# Mutating a nanobody against ribosomal protein uL24

The target was large ribosomal subunit protein uL24.

Target sequence: MLIKTGDKVRVISGKDRGQEGTVKKVISAKNRIVVEGVNKIKKHQKPTNVNPQGGIVDIEAPIDASNVMYLDPSTNEPTRLGVRREDGKRVRYAKKSGKDLEN

Starting nanobody, numbered sequentially along the chain: EVQLVESGGGLVQTGDSLRLSCAASGSTSNIASAAWFRQAPGKQRELVARVFSGGTTDYADFAKVRFTISRDTAKQTVYLQMSSLRPEDTAVYYCAVNKGLDTYWGQGTQVTVSS

Co-folded model of the target and the binder:
């Protein structure tokens, strides 16, 4: 999967289509990601030191990575990603603009 | 179907602060993100800052320290607070919103920073 934590993405299919956010977590084994503000659900949580009340909280549930595209900040548009070698390293690039991604 | 009007631009001196506003009207429900871009003479338009509906922000490197994007959802207005302005910040500043799979742009507001 070419999507990484910290990427900005737009949801292009599924029930959250049209939403955008920052990738919080990547679950590579299942080809799924957690995107801030996307696919919010309610979950029962046990009390903890950080949340001593526990109870029902809102979380972002994973979505299939195939439902999103990287949001290219230079164009404000979704783009597919490619990989190329640069100085012996694999570097991601935005196919639409041709620009390399940082990291 | 979304209309954007930028305001707050003008002529200022190096070191000054300026707040840009972008008022959104029309079908403004479910806006996924709002952003400021800028275009200096002879240069390509570039991202300055973006805020997503979930509250996460994204800044260009030149803007991370000096600029702050914010959003007032009740007023459907997006702000760009600019401080420590430099002549290099001289540009037309554009507001943009993403809604659904569409992007809407304002007409731009000129910011000119004199030395």
């Amino acid at each position: 999967m070419l999507i990484k934590t910290g990427d900005k993405v737009r949801v292009i299919s599924g029930k959250d289509r049209g939403q955008e956010g920052t990738v919080k977590k990547v679950i590579s084994a299942k080809n799924r990601i957690v995107v801030e503000g996307v696919n919010k659900i309610k979950k029962h949580q046990k009390p903890t030191n950080v949340n001593p009340q526990g109870g029902i909280v809102d979380i972002e549930a994973p979505i299939d990575a195939s439902n999103v595209m990287y949001l290219d900040p230079s164009t404000n548009e979704p783009t597919r990603l490619g990989v190329r070698r640069e100085d012996g390293k694999r570097v991601r690039y935005a196919k639409k603009s041709g620009k390399d991604l940082e990291n | 179907e979304v209309q954007l009007v930028e305001s707050g631009g003008g002529l200022v001196q190096t070191g000054d602060s300026l707040r840009l506003s972008c008022a959104a009207s029309g079908s403004t429900s479910n806006i996924a993100s709002a952003a400021w871009f800028r275009q200096a003479p002879g240069k390509q338009r570039e991202l300055v800052a973006r805020v997503f509906s979930g509250g996460t922000t994204d800044y260009a490197d030149f803007a991370k320290v000096r600029f702050t994007i914010s959003r007032d959802t009740a007023k459907q207005t997006v702000y760009l607070q600019m401080s420590s302005l430099r002549p290099e910040d001289t540009a037309v500043y554009y507001c943009a919103v993403n809604k659904g799979l569409d992007t809407y742009w304002g007409q731009g507001t000129q910011v000119t920073v004199s030395s």

All structures and binding outcomes here are computed predictions, with nothing measured at the bench.

## Mutant 1: R50Q

R50, in the binder's CDR2, lay against target L71 and hydrogen-bonded to N76. The predicted affinity with R50Q trailed that of the incumbent, the best design so far, here the starting nanobody. The complex could not be placed reliably. Glutamine is shorter and uncharged, so it may have been unable to reach both partners.

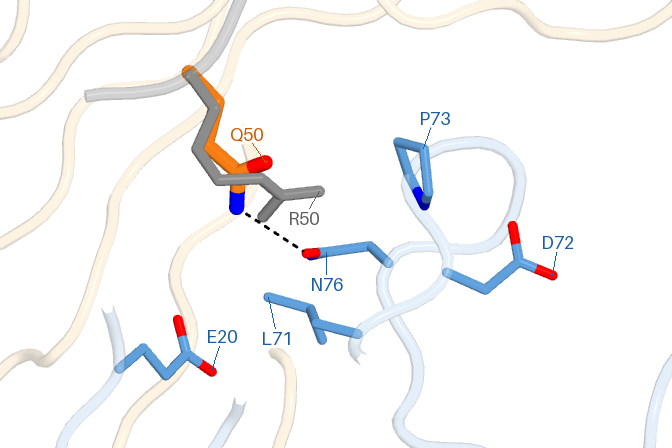
R50Q near target L71 and N76, with the old side chain gray, the new one orange and target residues blue. These views use one predicted model apiece and draw its polar contacts as dashes; the text goes by what most predictions agree on, which may be fewer bonds.

## Mutant 2: F52D

The CDR2 residue F52 rested on target K8, E20 and G21. For the F52D variant, predicted affinity fell sharply, and no dependable pose emerged. Losing the ring probably uncovered the flat patch at G21, while the new carboxylate risked repelling E20.

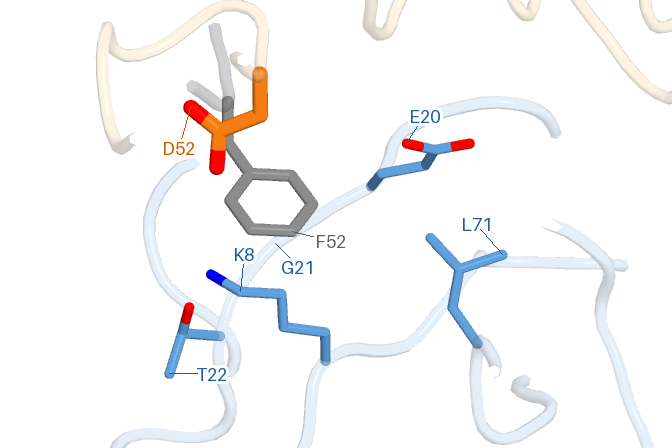
F52D with target K8, E20 and G21.

## Mutant 3: T56I

T56, also in CDR2, touched target E36 and hydrogen-bonded to it. Upon T56I, the complex was predicted to form less readily. Isoleucine kept the contact but lost the bond, which likely outweighed gains elsewhere: binder F37 met target P73 and S74, and binder T103 bonded to the N76 backbone.

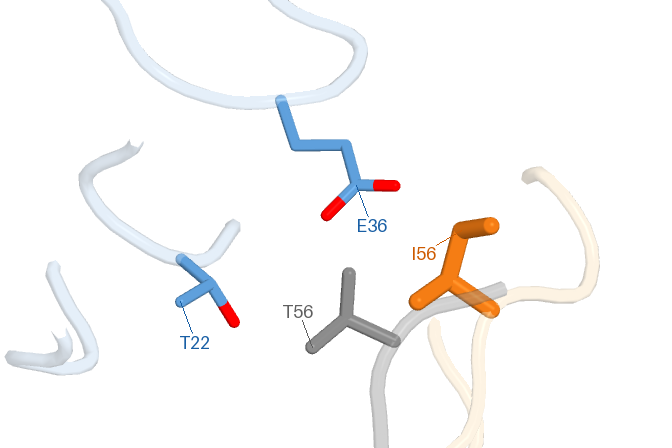
T56I with target T22 and E36.

## Mutant 4: G100Y

G100, in CDR3, only grazed target R10 and G18. Incorporating G100Y left predicted affinity about the same. The tyrosine settled against R17 and G18, so there was room for a ring, but apparently little to gain from it.

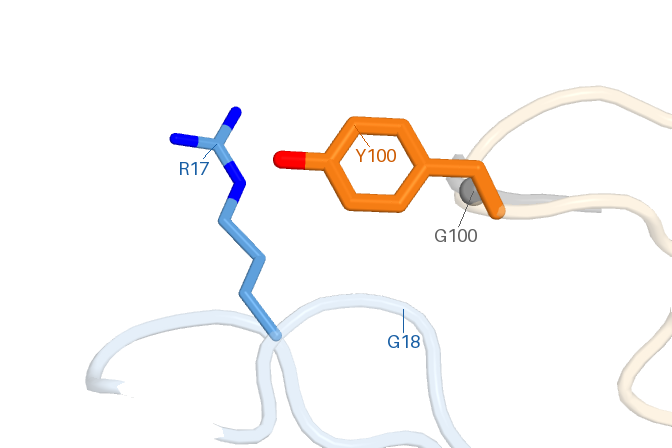
G100Y with target R17 and G18.

## Mutant 5: D58W

D58, in CDR2, sat against target K8. The modelled affinity of D58W was below the incumbent's. Tryptophan touched K8 and P73, but binder R50 lost contact with L71. Giving up a negative charge beside lysine and disturbing a neighbor could both have contributed.

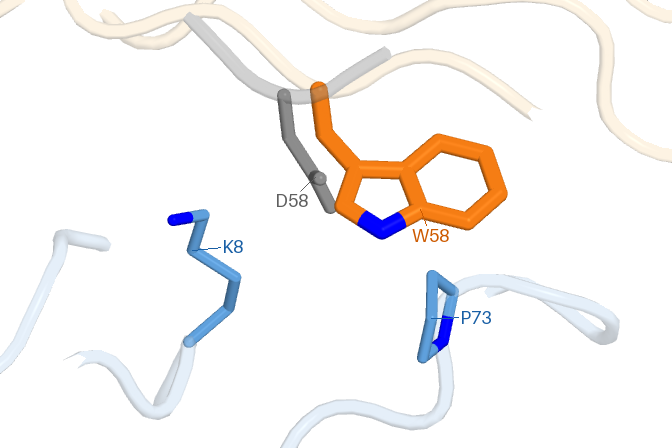
D58W with target K8 and P73.

## Mutant 6: T56V

Valine has nearly the shape of binder T56 but lacks the hydroxyl that bonded to target E36. For T56V, predicted affinity dropped. V56 touched E36 without bonding, and binder R50 left L71, although T103 gained contact with N76 and a bond to its backbone. As with isoleucine, the missing polar group was the likely cause.

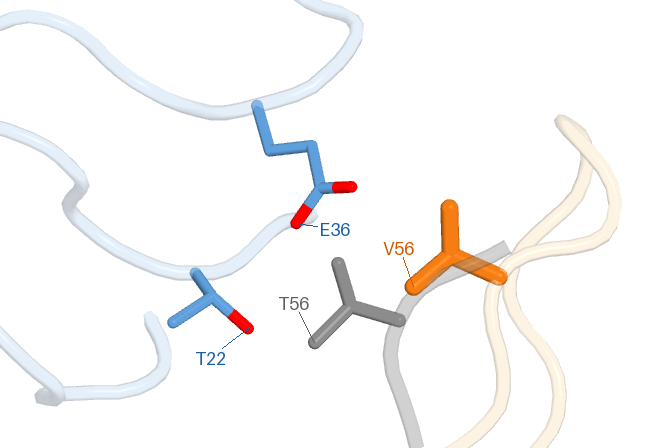
T56V with target T22 and E36.

## Mutant 7: F52L

This mutation put a nonaromatic hydrophobe in place of the binder ring covering target K8, E20 and G21. With F52L, the modelled complex formed far less readily, and its arrangement was uncertain. Together with F52D, this suggested that the patch needed phenylalanine's broad, flat face, and that hydrophobicity alone was insufficient.

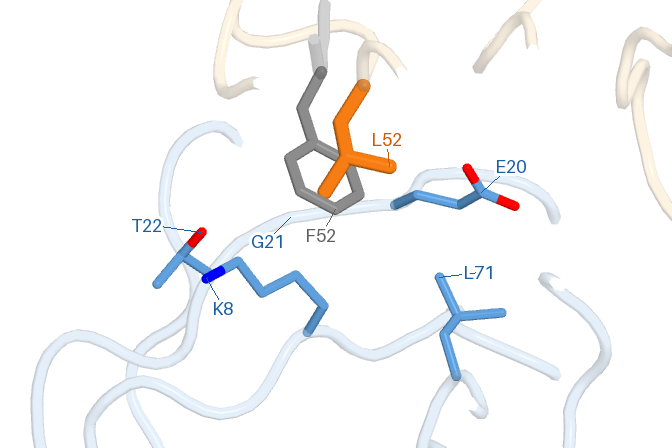
F52L with target K8, E20 and G21.

## Mutant 8: T56Q

Here a longer amide replaced the binder threonine that bonded to target E36. Incorporating T56Q made little difference to predicted affinity. Q56 still touched E36 but hydrogen-bonded to T22. Elsewhere, binder N98 met R10 and R50 lost L71. The new bond plausibly made up for the old, which neither hydrophobic replacement could do.

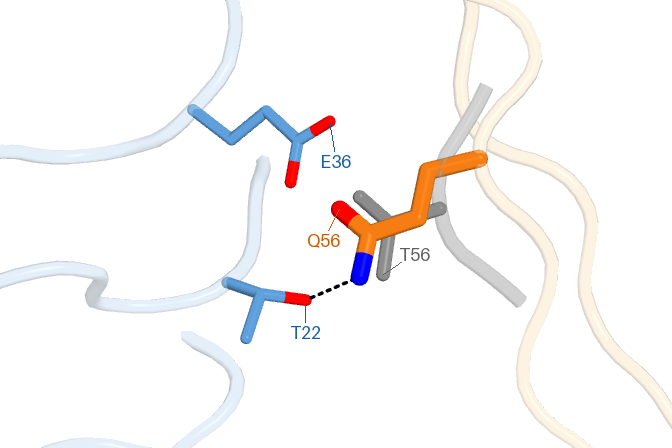
T56Q with target T22 and E36.

## Mutant 9: L101I

L101, in CDR3, leaned on R17 in a target loop. The affinity predicted for L101I roughly equaled the incumbent's. Isoleucine also leaned on R17, so moving the branch point seemed to offer nothing new.

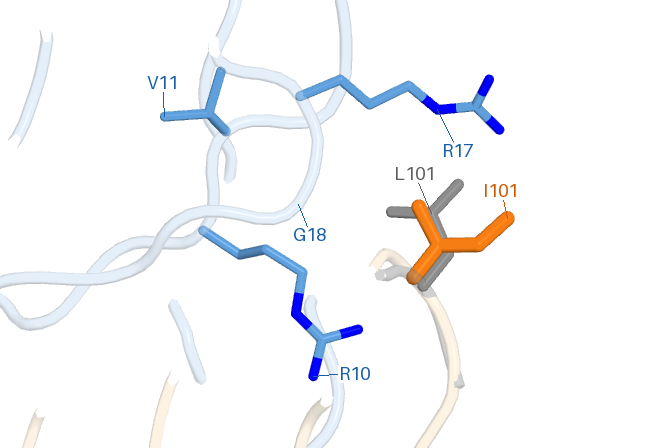
L101I with target R10 and R17.

## Mutant 10: N98Q

N98, in CDR3, sat against target E20 and hydrogen-bonded to both E20 and N76. For the N98Q variant, predicted affinity fell steeply, with no trustworthy pose. Since the amide was retained, the extra methylene probably pushed it out of position between those partners.

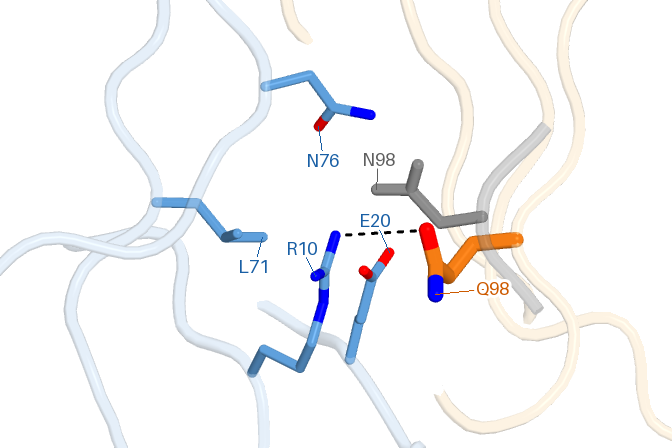
N98Q with target E20 and N76.

## Mutant 11: T56S

Serine keeps the hydroxyl with which binder T56 bonded to target E36, but drops the methyl. Upon T56S, the complex was predicted to form more readily, and this mutant became the incumbent. The S56 side chain hydrogen-bonded to T22 and E36, and its backbone also bonded to E36. Removing the methyl likely let the residue settle into a better bonding geometry.

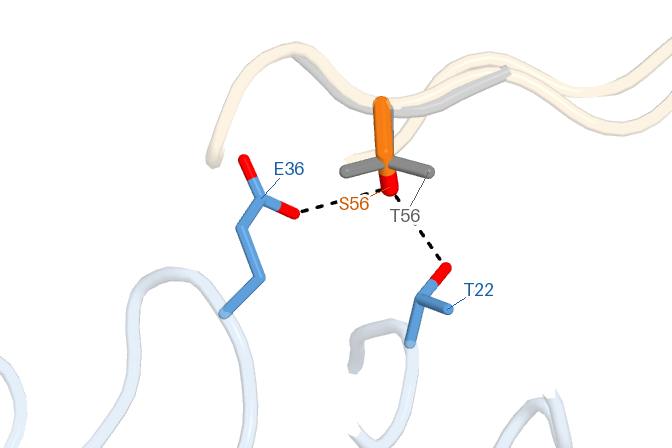
T56S with target T22 and E36.

## Mutant 12: A32G

In the T56S incumbent, A32 of CDR1 nestled against target Q19 and E20. Incorporating A32G greatly reduced predicted affinity. Glycine only brushed G18, Q19 and E20. Binder S53 gained a bond to Q19, but L47 lost P73, R50 lost L71, and the S56 backbone lost its bond to E36. The alanine methyl may have helped seat the whole binding face.

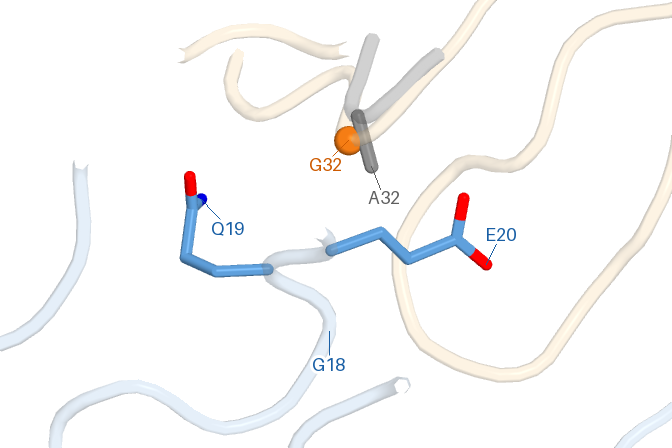
A32G with target G18, Q19 and E20.

## Mutant 13: A32S

This mutation added a hydroxyl to the binder methyl lying against target Q19 and E20. Predicted affinity with A32S trailed the incumbent's, though by less than with glycine. Serine kept both contacts and hydrogen-bonded to E20 and the G18 backbone. The contacts did not explain the loss, although stripping water from the hydroxyl may have cost more than the bonds repaid.

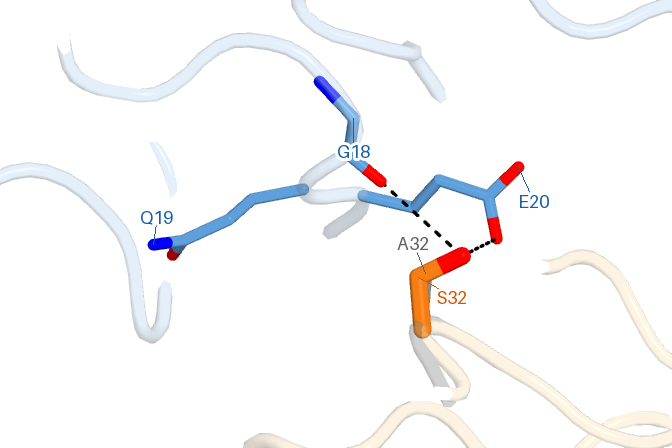
A32S with target G18, Q19 and E20.

## Mutant 14: L101M

Binder L101, whose target partner was R17, became an unbranched methionine. For this variant, predicted affinity rose, making T56S + L101M the incumbent. M101 lay against both R10 and R17. Its longer, flexible chain probably reached arginine surface that leucine and isoleucine could not.

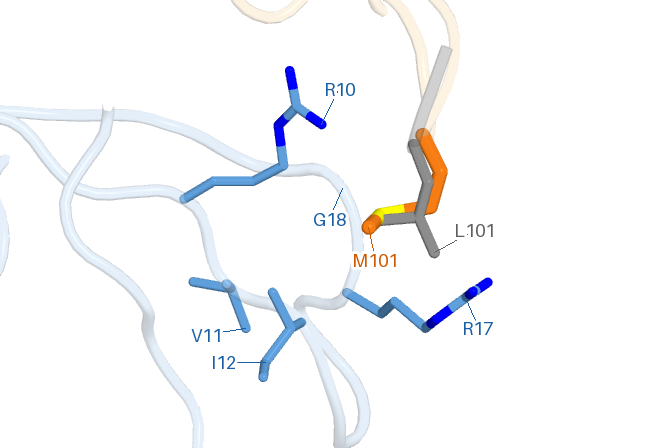
L101M with target R10 and R17.

## Mutant 15: A34M

A34, in CDR1, had no persistent contact with the target. With A34M, the modelled complex formed about as readily, and the incumbent stayed. Methionine made no lasting contact either, so the added bulk appeared to be tolerated without contributing.

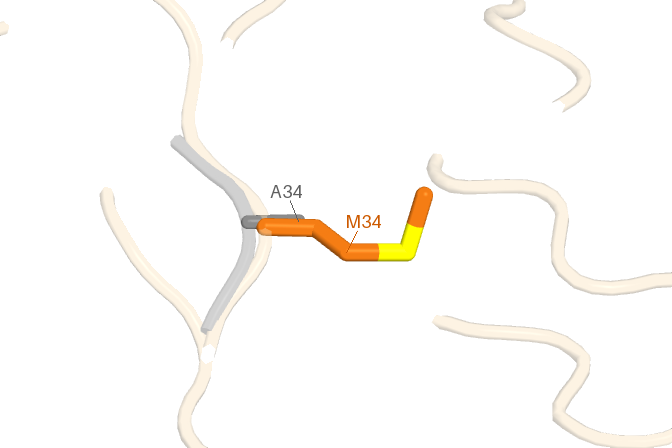
A34M, with no target residue close enough to draw.

## Mutant 16: D58E

This mutation lengthened the acidic binder side chain beside target K8. Incorporating D58E boosted predicted affinity, and T56S + D58E + L101M became the incumbent. E58 touched K8 just as aspartate had, so no new contact accounted for the gain. Its reach may have placed the charge better near the lysine, an attraction tryptophan could not offer.

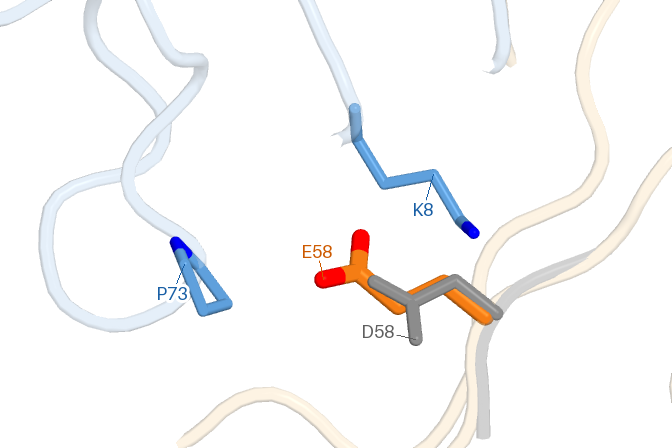
D58E with target K8 and P73.

## Mutant 17: S29F

S29, in CDR1, made no sustained contact with the target. The affinity predicted for S29F fell far short of the incumbent's. Phenylalanine found no steady partner either, leaving the loss unexplained by contacts. An altered CDR1 conformation was one possibility.

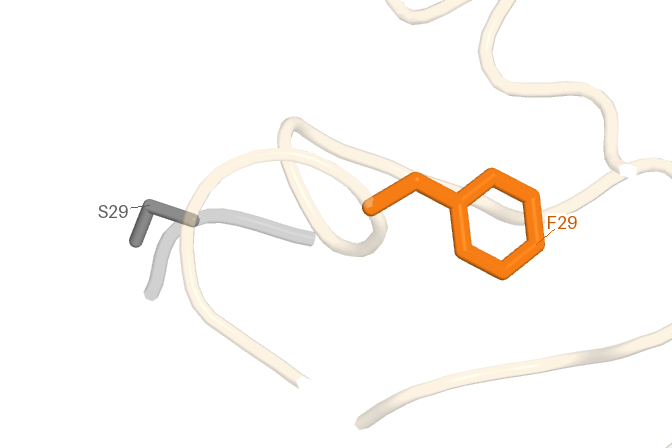
S29F, with the old binder laid onto the new pose and no target residue close enough to draw.

## The resulting design and the target's preferences

The best design was T56S + D58E + L101M. It was predicted to bind far better than the starting nanobody, with a confidently modelled interface.

Final sequence: EVQLVESGGGLVQTGDSLRLSCAASGSTSNIASAAWFRQAPGKQRELVARVFSGGSTEYADFAKVRFTISRDTAKQTVYLQMSSLRPEDTAVYYCAVNKGMDTYWGQGTQVTVSS

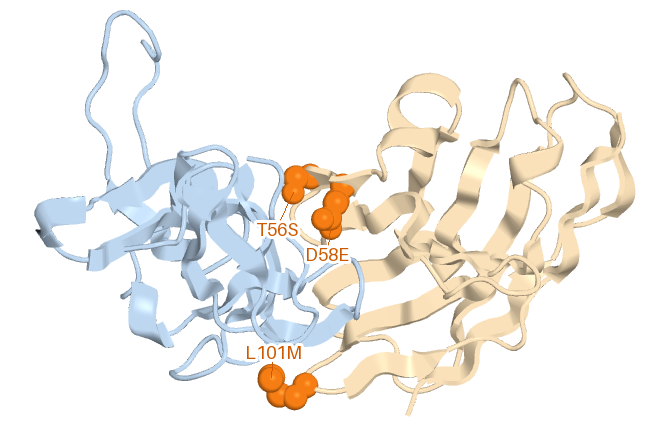
The final complex, with the target pale blue, the binder pale orange and the side chains that differ from the start as orange spheres.

The predictions favored keeping the binder residues gathered around target E20: a flat F52 over K8, E20, G21 and L71, a short N98 amide between E20 and N76, and a small nonpolar A32 against Q19 and E20. They also favored the long R50 spanning L71 and N76. Further contacts, never tested by mutation, came from binder S33 to E20, F37 and T103 to N76, and L47 to P73.

The predicted gains came from modest changes around that core: a small hydroxyl at binder position 56 for T22 and E36, a longer acid at 58 beside K8, and a flexible hydrophobe at 101 across R10 and R17. Extra bulk at 34 or 100 was tolerated without benefit. The predictions argued against removing the ring at 52, lengthening 98, shortening 50, putting glycine or serine at 32, placing hydrophobes at 56, or introducing large aromatics at 58 or 29.